# Side-chain swaps in a nanobody against a DUF2000 protein

The target was a DUF2000 domain-containing protein from Actinomycetes.

Target sequence: MKRDLTSSKCVIVVNGELPTGLILNAASVASLTLGQQVPELIGTDVKDADGDVHLGITFIPVPILKSTAEDIARIRREAAADPEAVVVGFSDLAQSCRTYDEYGERMATTSAEELTYASVGIFGTKKMVNRLTGSLPLMR

Starting nanobody, numbered sequentially rather than by an antibody scheme: QLQLVESGGGLVQAGGSMRLSCAASGTISDHPTGWHRQAPGKQRELVAKIFLRYTDYDDSVKGRFTISRDNTKNTVYLQMNSLKVEDTAVYYCAAGPYFFGEWDYWGQGTQVTVSS

The two are predicted to dock like this:
Amino acid sequence: MKRDLTSSKCVIVVNGELPTGLILNAASVASLTLGQQVPELIGTDVKDADGDVHLGITFIPVPILKSTAEDIARIRREAAADPEAVVVGFSDLAQSCRTYDEYGERMATTSAEELTYASVGIFGTKKMVNRLTGSLPLMR
Amino acid sequence: QLQLVESGGGLVQAGGSMRLSCAASGTISDHPTGWHRQAPGKQRELVAKIFLRYTDYDDSVKGRFTISRDNTKNTVYLQMNSLKVEDTAVYYCAAGPYFFGEWDYWGQGTQVTVSS
């Protein structure tokens, strides 16, 4: 079943206090998971004027918004309560691990309250996404 | 290209203390950083690592060693207390990319010898 993108919004909220490389990493990883979870976000391949094919990109905007770690934790929690939303939290714990196995082991002994998110990716209704993120500035 | 230079090694009696330093040519806080050691005839092993607010230690050194970072000096430290003869090894500072990855950048190593 195809999701209706005309009533939906996709945003990535990042911790603006992180170094640039960590912000870029956090936004990139959250976006990859969103693309897998919401494959409808990705459009068809297109041809340029020479007939060369370019792989599809997102159909709708994916703004990168700036916030604090505390706000991101709240936003993730509130967005996750919406059963229609797809929410991807990406923690600074993940950024500190060397392998996915280590990440899994460390996560198994870490409570949700202990996590600090580097980013959250959200796909959901325009109403919900605007309510949670509408006042946030773009990451510059 | 991140360059790492260790210092602070030497000879110490068992039960003593020593602090190793790892000075970086670039911004150390952008990199997971770890202290590794290699005793004669043994494989190199991770002893402690630090990145962001997280530290982790090998069980053999927990409670005795402390890793820390001074971002203004671009330096990572290993404070070693209650040293044992089995802590004798060449200690290496290493750093890698954030998130996942191998330890791509290594220092030259500094010898720590713990005598009984």

Every structure and outcome here was computed, and none was measured.

## P97S and F100D

The first design changed two residues in the binder's CDR3 loop. P97 hydrogen-bonded through its backbone to target R98, while F100 lay against target C97, R98, T99, Y100 and Y103. Against the starting nanobody, which served as the reference, the pair likely lost heavily on binding.

No reliable bound structure emerged, and the swaps were dropped. Burying a charged aspartate where an aromatic ring had been was probably costly, though removing the proline may also have loosened the loop.

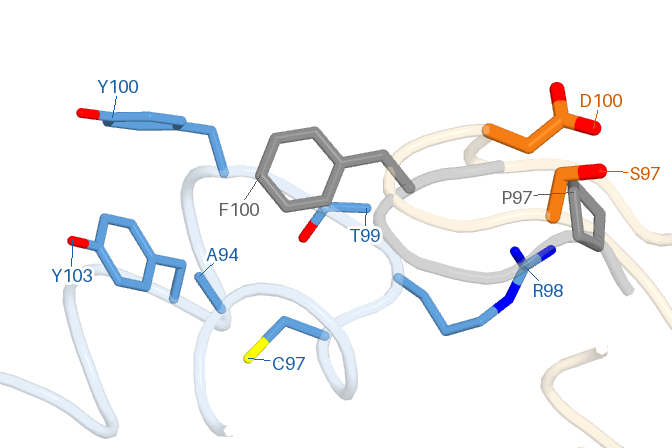
Binder swaps F100D and P97S near target C97, R98, Y100 and Y103, with old side chains in gray, new ones in orange and target residues in blue. The close-ups each come from a single predicted structure, whose polar contacts are dashed; only those that persist from model to model count as bonds in the text.

## F51I and F99W

In the binder's CDR2, F51 touched target L22, Q95 and S96. Binder F99 sat in a pocket formed by target N25, V29, F90, A94 and Q95, sharing a backbone hydrogen bond with that glutamine. Binding-wise, the variant was predicted to be severely impaired.

The nanobody could not be placed with confidence. Tryptophan may have been too large for the pocket, or isoleucine, which branches close to the backbone, may have fitted poorly at position 51.

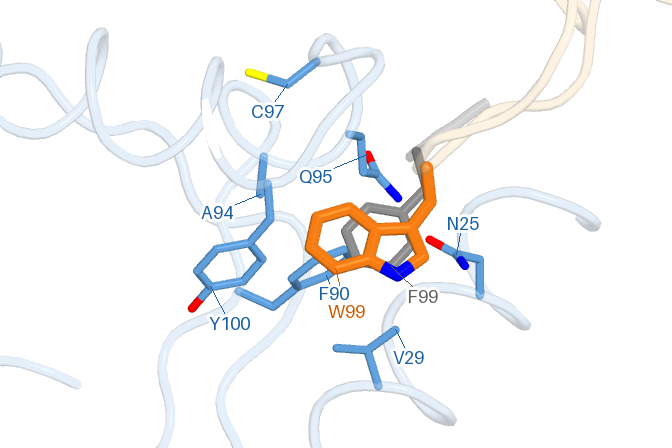
Binder swap F99W among target N25, V29, F90, A94 and Q95.

## L52T and Y98I

Binder L52 rested on target D92. Binder Y98 covered target G21, L22 and N25 and hydrogen-bonded to the glycine's backbone. By the model's reckoning, this variant was a weaker binder than the reference.

I98 reached the same residues without the hydrogen bond, and T52 only grazed target L22. Binder Y54 also lost its bond to the target L93 backbone, and binder F99 its packing against target Q95. The shorter, polar threonine plausibly gave up useful contact, although either swap could have been responsible.

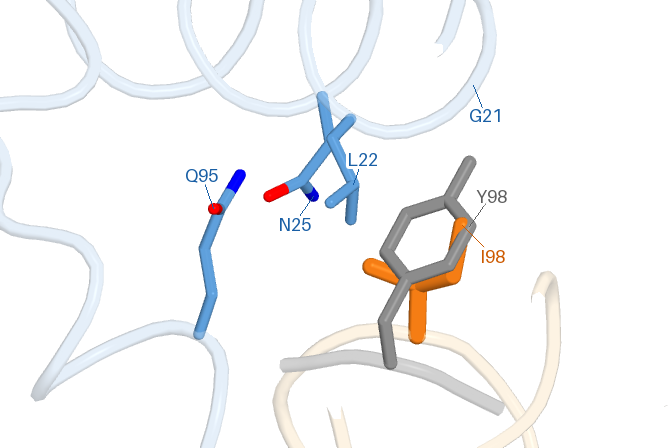
Binder swap Y98I beside target G21, L22, N25 and Q95.

## Y98G and F99Y

This design removed the binder ring covering target G21, L22 and N25, and added a hydroxyl to the ring beside target V29 and F90. Against the reference, these swaps likely lost a great deal of binding strength.

There was no trustworthy pose to inspect. Glycine offers little packing and makes a loop more flexible, while a buried tyrosine hydroxyl needs both room and a partner, so both swaps were suspects.

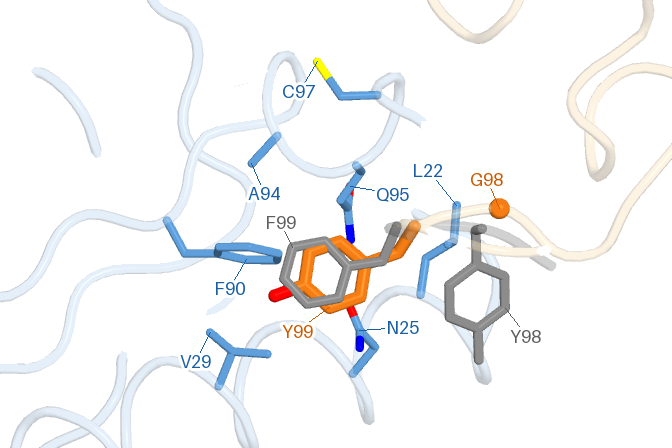
Binder swaps F99Y and Y98G with target L22, N25, V29, F90 and Q95.

## F51L and F99A

Two binder phenylalanines became smaller residues: F51, which lay on target L22, Q95 and S96, and F99, which reached target V29 and F90 in the pocket. In predicted binding, the variant was improved, and it became the reference.

L51 kept the same partners. A99 retained only the packing and backbone bond with target Q95. In CDR1, binder D30 gained contact with target P19 and G21, including a hydrogen bond to the G21 backbone, while binder R53 and Y98 lost their bonds to the backbones of target E114 and G21, respectively. Neither ring appeared essential, and smaller side chains may have let the loops settle differently.

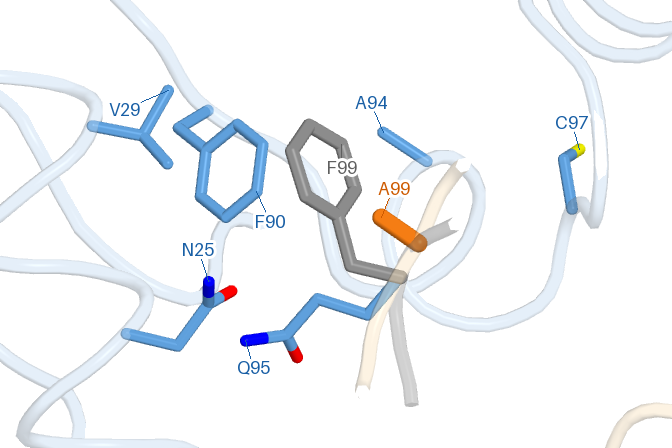
Binder swap F99A facing target N25, V29, F90, A94 and Q95.

## P32V and P97G

Both binder prolines met target R98, P32 by packing and P97 through a backbone hydrogen bond. As modelled, the variant was about as good a binder as the reference, and it was not adopted.

V32 touched target S96 as well as R98, whereas G97 hardly reached R98. Binder G101 lost its bond to the target R98 backbone, and binder D30 lost its contact with target P19 and its bond to G21. Gains and losses may have cancelled. The tie also suggested that position 97 did not strictly need proline.

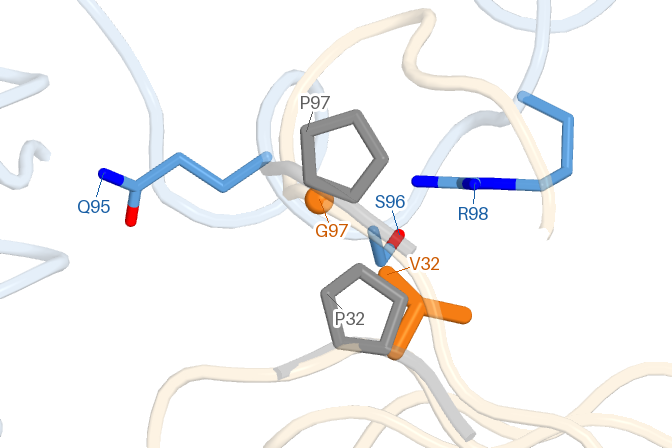
Binder swaps P32V and P97G near target Q95, S96 and R98.

## K49Y and L52I

Binder K49 formed a salt bridge with target E102, bonded to the S96 backbone and leaned on R98, although it lay near the target's like-charged R106. Binder L52 now touched target L18, L22 and D92. Against the reference, the pair likely lost on binding by a wide margin.

No dependable complex was predicted. Tyrosine could not replace the lysine's charge, which offered a plausible cause, but the altered branching at position 52 could also have mattered.

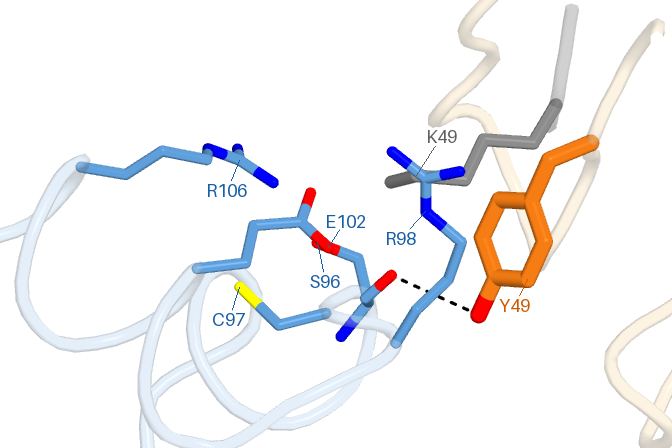
Binder swap K49Y beside target S96, R98, E102 and R106.

## L52F and G101W

Aromatic side chains replaced binder L52, next to target L18, L22 and D92, and binder G101, whose backbone hydrogen-bonded to target R98. Binding-wise, the variant was computed to be greatly impaired.

Its position on the target was left uncertain. Glycine permits close approaches and backbone angles that tryptophan does not, so the loop may no longer have fitted around target R98. Phenylalanine may have added crowding of its own.

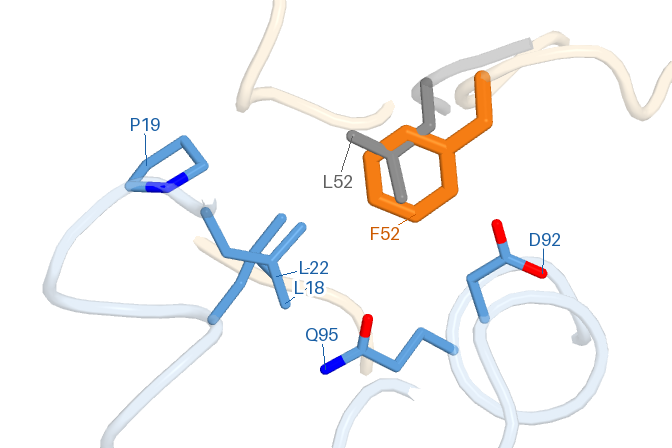
Binder swap L52F near target L18, P19, L22 and D92.

## P32I and F100R

Binder P32 rested on target R98. Binder F100 contacted target C97, T99, Y100 and Y103 and shared a backbone bond with C97. By the model's estimate, the variant bound more weakly than the reference.

I32 touched target S96 instead of R98, and R100 met only target R98 and T99. Binder R53 regained its bond to target E114 but lost its salt bridge with target D92, while binder D30 lost its contact with target P19 and its bond to G21. Giving up the packing against the target's tyrosines was a likely contributor.

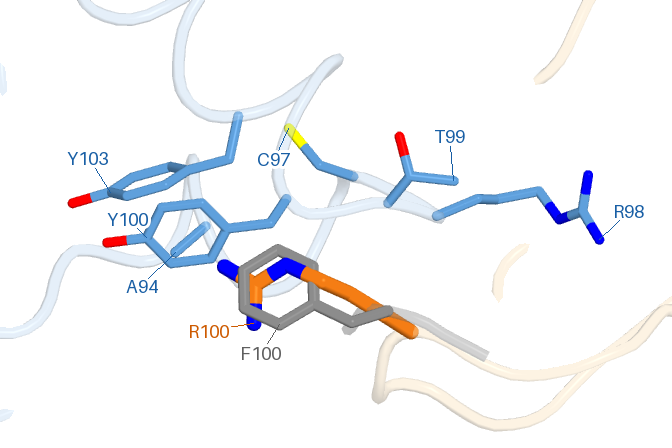
Binder swap F100R with target C97, R98, T99, Y100 and Y103.

## Y54L and E102Y

Binder Y54 lay across target D92, L93 and S96, hydrogen-bonding to D92 and the L93 backbone. The binder's own E102 made a backbone bond to target R98. Against the reference, this design likely lost badly on binding.

Y102 preserved that backbone bond. L54 kept the packing partners but none of the hydrogen bonds, and binder D30 let go of target G21. This pointed to the Y54 hydroxyl as valuable, though the paired swap left the inference unproven.

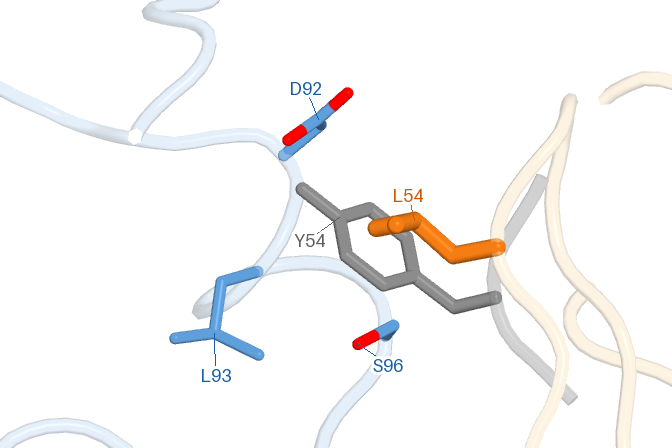
Binder swap Y54L against target D92, L93 and S96.

## S29V and F100N

Binder S29 only brushed target P19 and L22, while binder F100 occupied the patch around target Y100 and Y103. The variant's predicted binding was sharply impaired.

It yielded no convincing pose. Aspartate, arginine and asparagine at binder position 100 had now all appeared in losing designs. Each had a companion swap, but together they suggested that this patch preferred a large nonpolar ring.

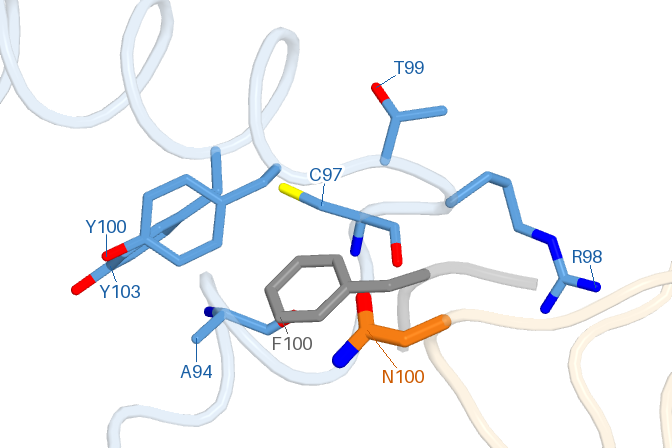
Binder swap F100N beside target C97, T99, Y100 and Y103.

## S29L and P32N

Both swaps fell in the binder's CDR1, where S29 skimmed target P19 and L22, and P32 met target R98. By the model's reckoning, the variant was a poorer binder than the reference.

L29 packed against target P19, and N32 kept the R98 contact while bonding to the target Q95 backbone. Binder D30, however, lost its contact with target P19 and its bond to G21. The contacts did not clearly explain the decline, and counting only the new ones would have been misleading.

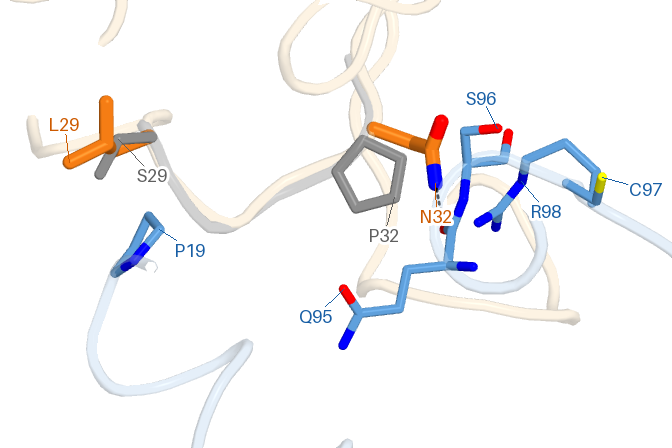
Binder swaps P32N and S29L near target P19, Q95 and R98.

## H31Y and Y98P

Binder H31 had no lasting contact with the target, and binder Y98 lay over target G21, L22 and N25. Against the reference, the pair likely won on binding, and both swaps were carried forward.

Y31 likewise made no persistent contact. P98 touched target L22, N25 and Q95, while binder A99 stopped packing against Q95. These changes alone hardly explained the gain. Proline may have steadied CDR3 in a way that isoleucine and glycine could not, or Y31 may have helped indirectly.

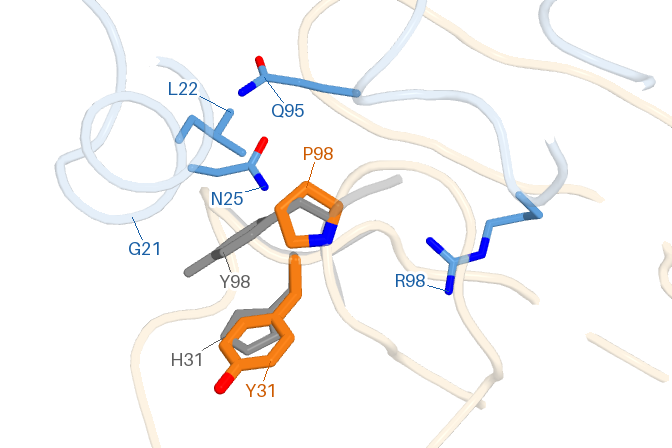
Binder swaps Y98P and H31Y with target G21, L22, N25 and Q95.

## D30H and Y54K

Binder D30 contacted target P19, G21 and L22 and bonded to the G21 backbone. Binder Y54 still hydrogen-bonded to target D92 and L93. Binding-wise, the variant was expected to be far weaker than the new reference.

No bound arrangement could be trusted. Lysine might seem a natural partner for the target's acidic D92, but like leucine it lacked tyrosine's ring and hydroxyl. The bulkier histidine may also have fitted poorly against target G21.

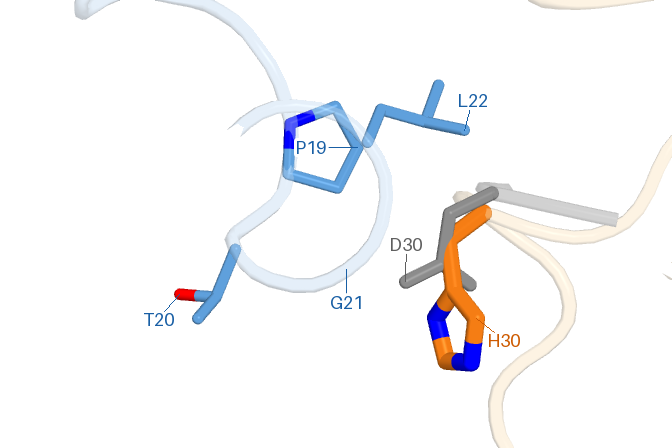
Binder swap D30H next to target P19, T20, G21 and L22.

## P32V and A99L

Valine was tried again in place of binder P32, which touched target R98. Binder A99, by now held to target Q95 only by a backbone bond, became leucine. By the model's reckoning, the variant was a stronger binder than the reference, and both swaps were kept.

L99 retained that bond and packed against target N25, F90, A94 and Q95, while V32 added target S96. Binder R53 regained its bond to target E114, and target R106 exchanged a salt bridge with binder D56 for a bond to the binder T55 backbone. Binder D30 lost contact with target P19, and binder Y54 its bond to target L93. Leucine plausibly refilled the pocket without aromatic bulk, though valine may have shared the credit.

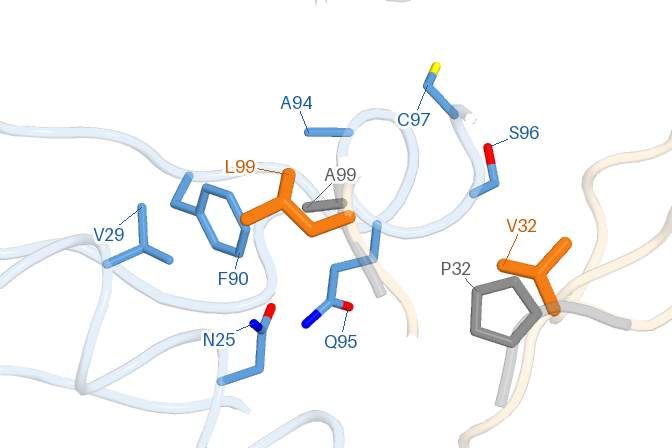
Binder swaps A99L and P32V among target N25, F90, A94, Q95 and S96.

## The resulting nanobody

The best design overall carried H31Y, P32V, F51L, Y98P and F99L, the last reached by way of alanine. It was predicted to bind far better than the start, with a confidently modelled interface.

Final sequence: QLQLVESGGGLVQAGGSMRLSCAASGTISDYVTGWHRQAPGKQRELVAKILLRYTDYDDSVKGRFTISRDNTKNTVYLQMNSLKVEDTAVYYCAAGPPLFGEWDYWGQGTQVTVSS

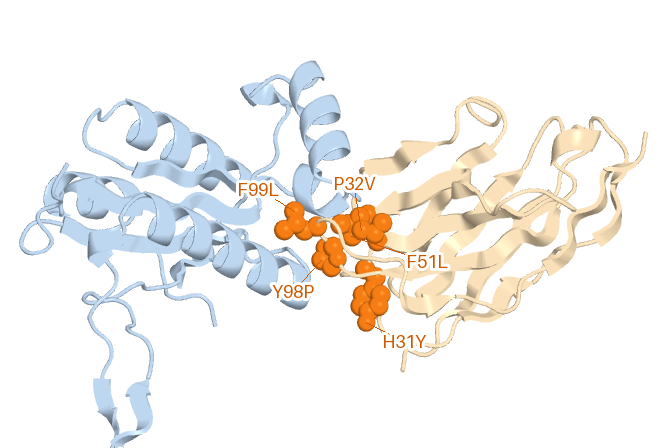
The whole final complex, with the target in pale blue, the binder in pale orange and side chains that differ from the start as orange spheres.

## What the predictions favored

The interface centred on the target stretch from D92 to Y103, supported by the region around target L22. In the binder's CDR3, the predictions favored proline at 98, a medium-sized aliphatic residue at 99 for the pocket by target F90, phenylalanine at 100 against the target's tyrosines, and glycine at 101 beside target R98, which binder W103 also contacted.

In CDR2, they favored lysine at 49 for target E102, leucines at 51 and 52 over target L22, and tyrosine at 54 to bond with target D92, while binder R53 reached target E114 and T116. In CDR1, the preferred design had aspartate at 30 by target G21 and a small nonpolar valine at 32 by target S96 and R98.

Because swaps came in pairs, each preference remained an inference. The predictions argued against polar or charged residues at binder position 100, rings larger than phenylalanine at 99, added bulk at 52 and 101, and giving up the charge of K49 or the hydroxyl-bearing ring of Y54.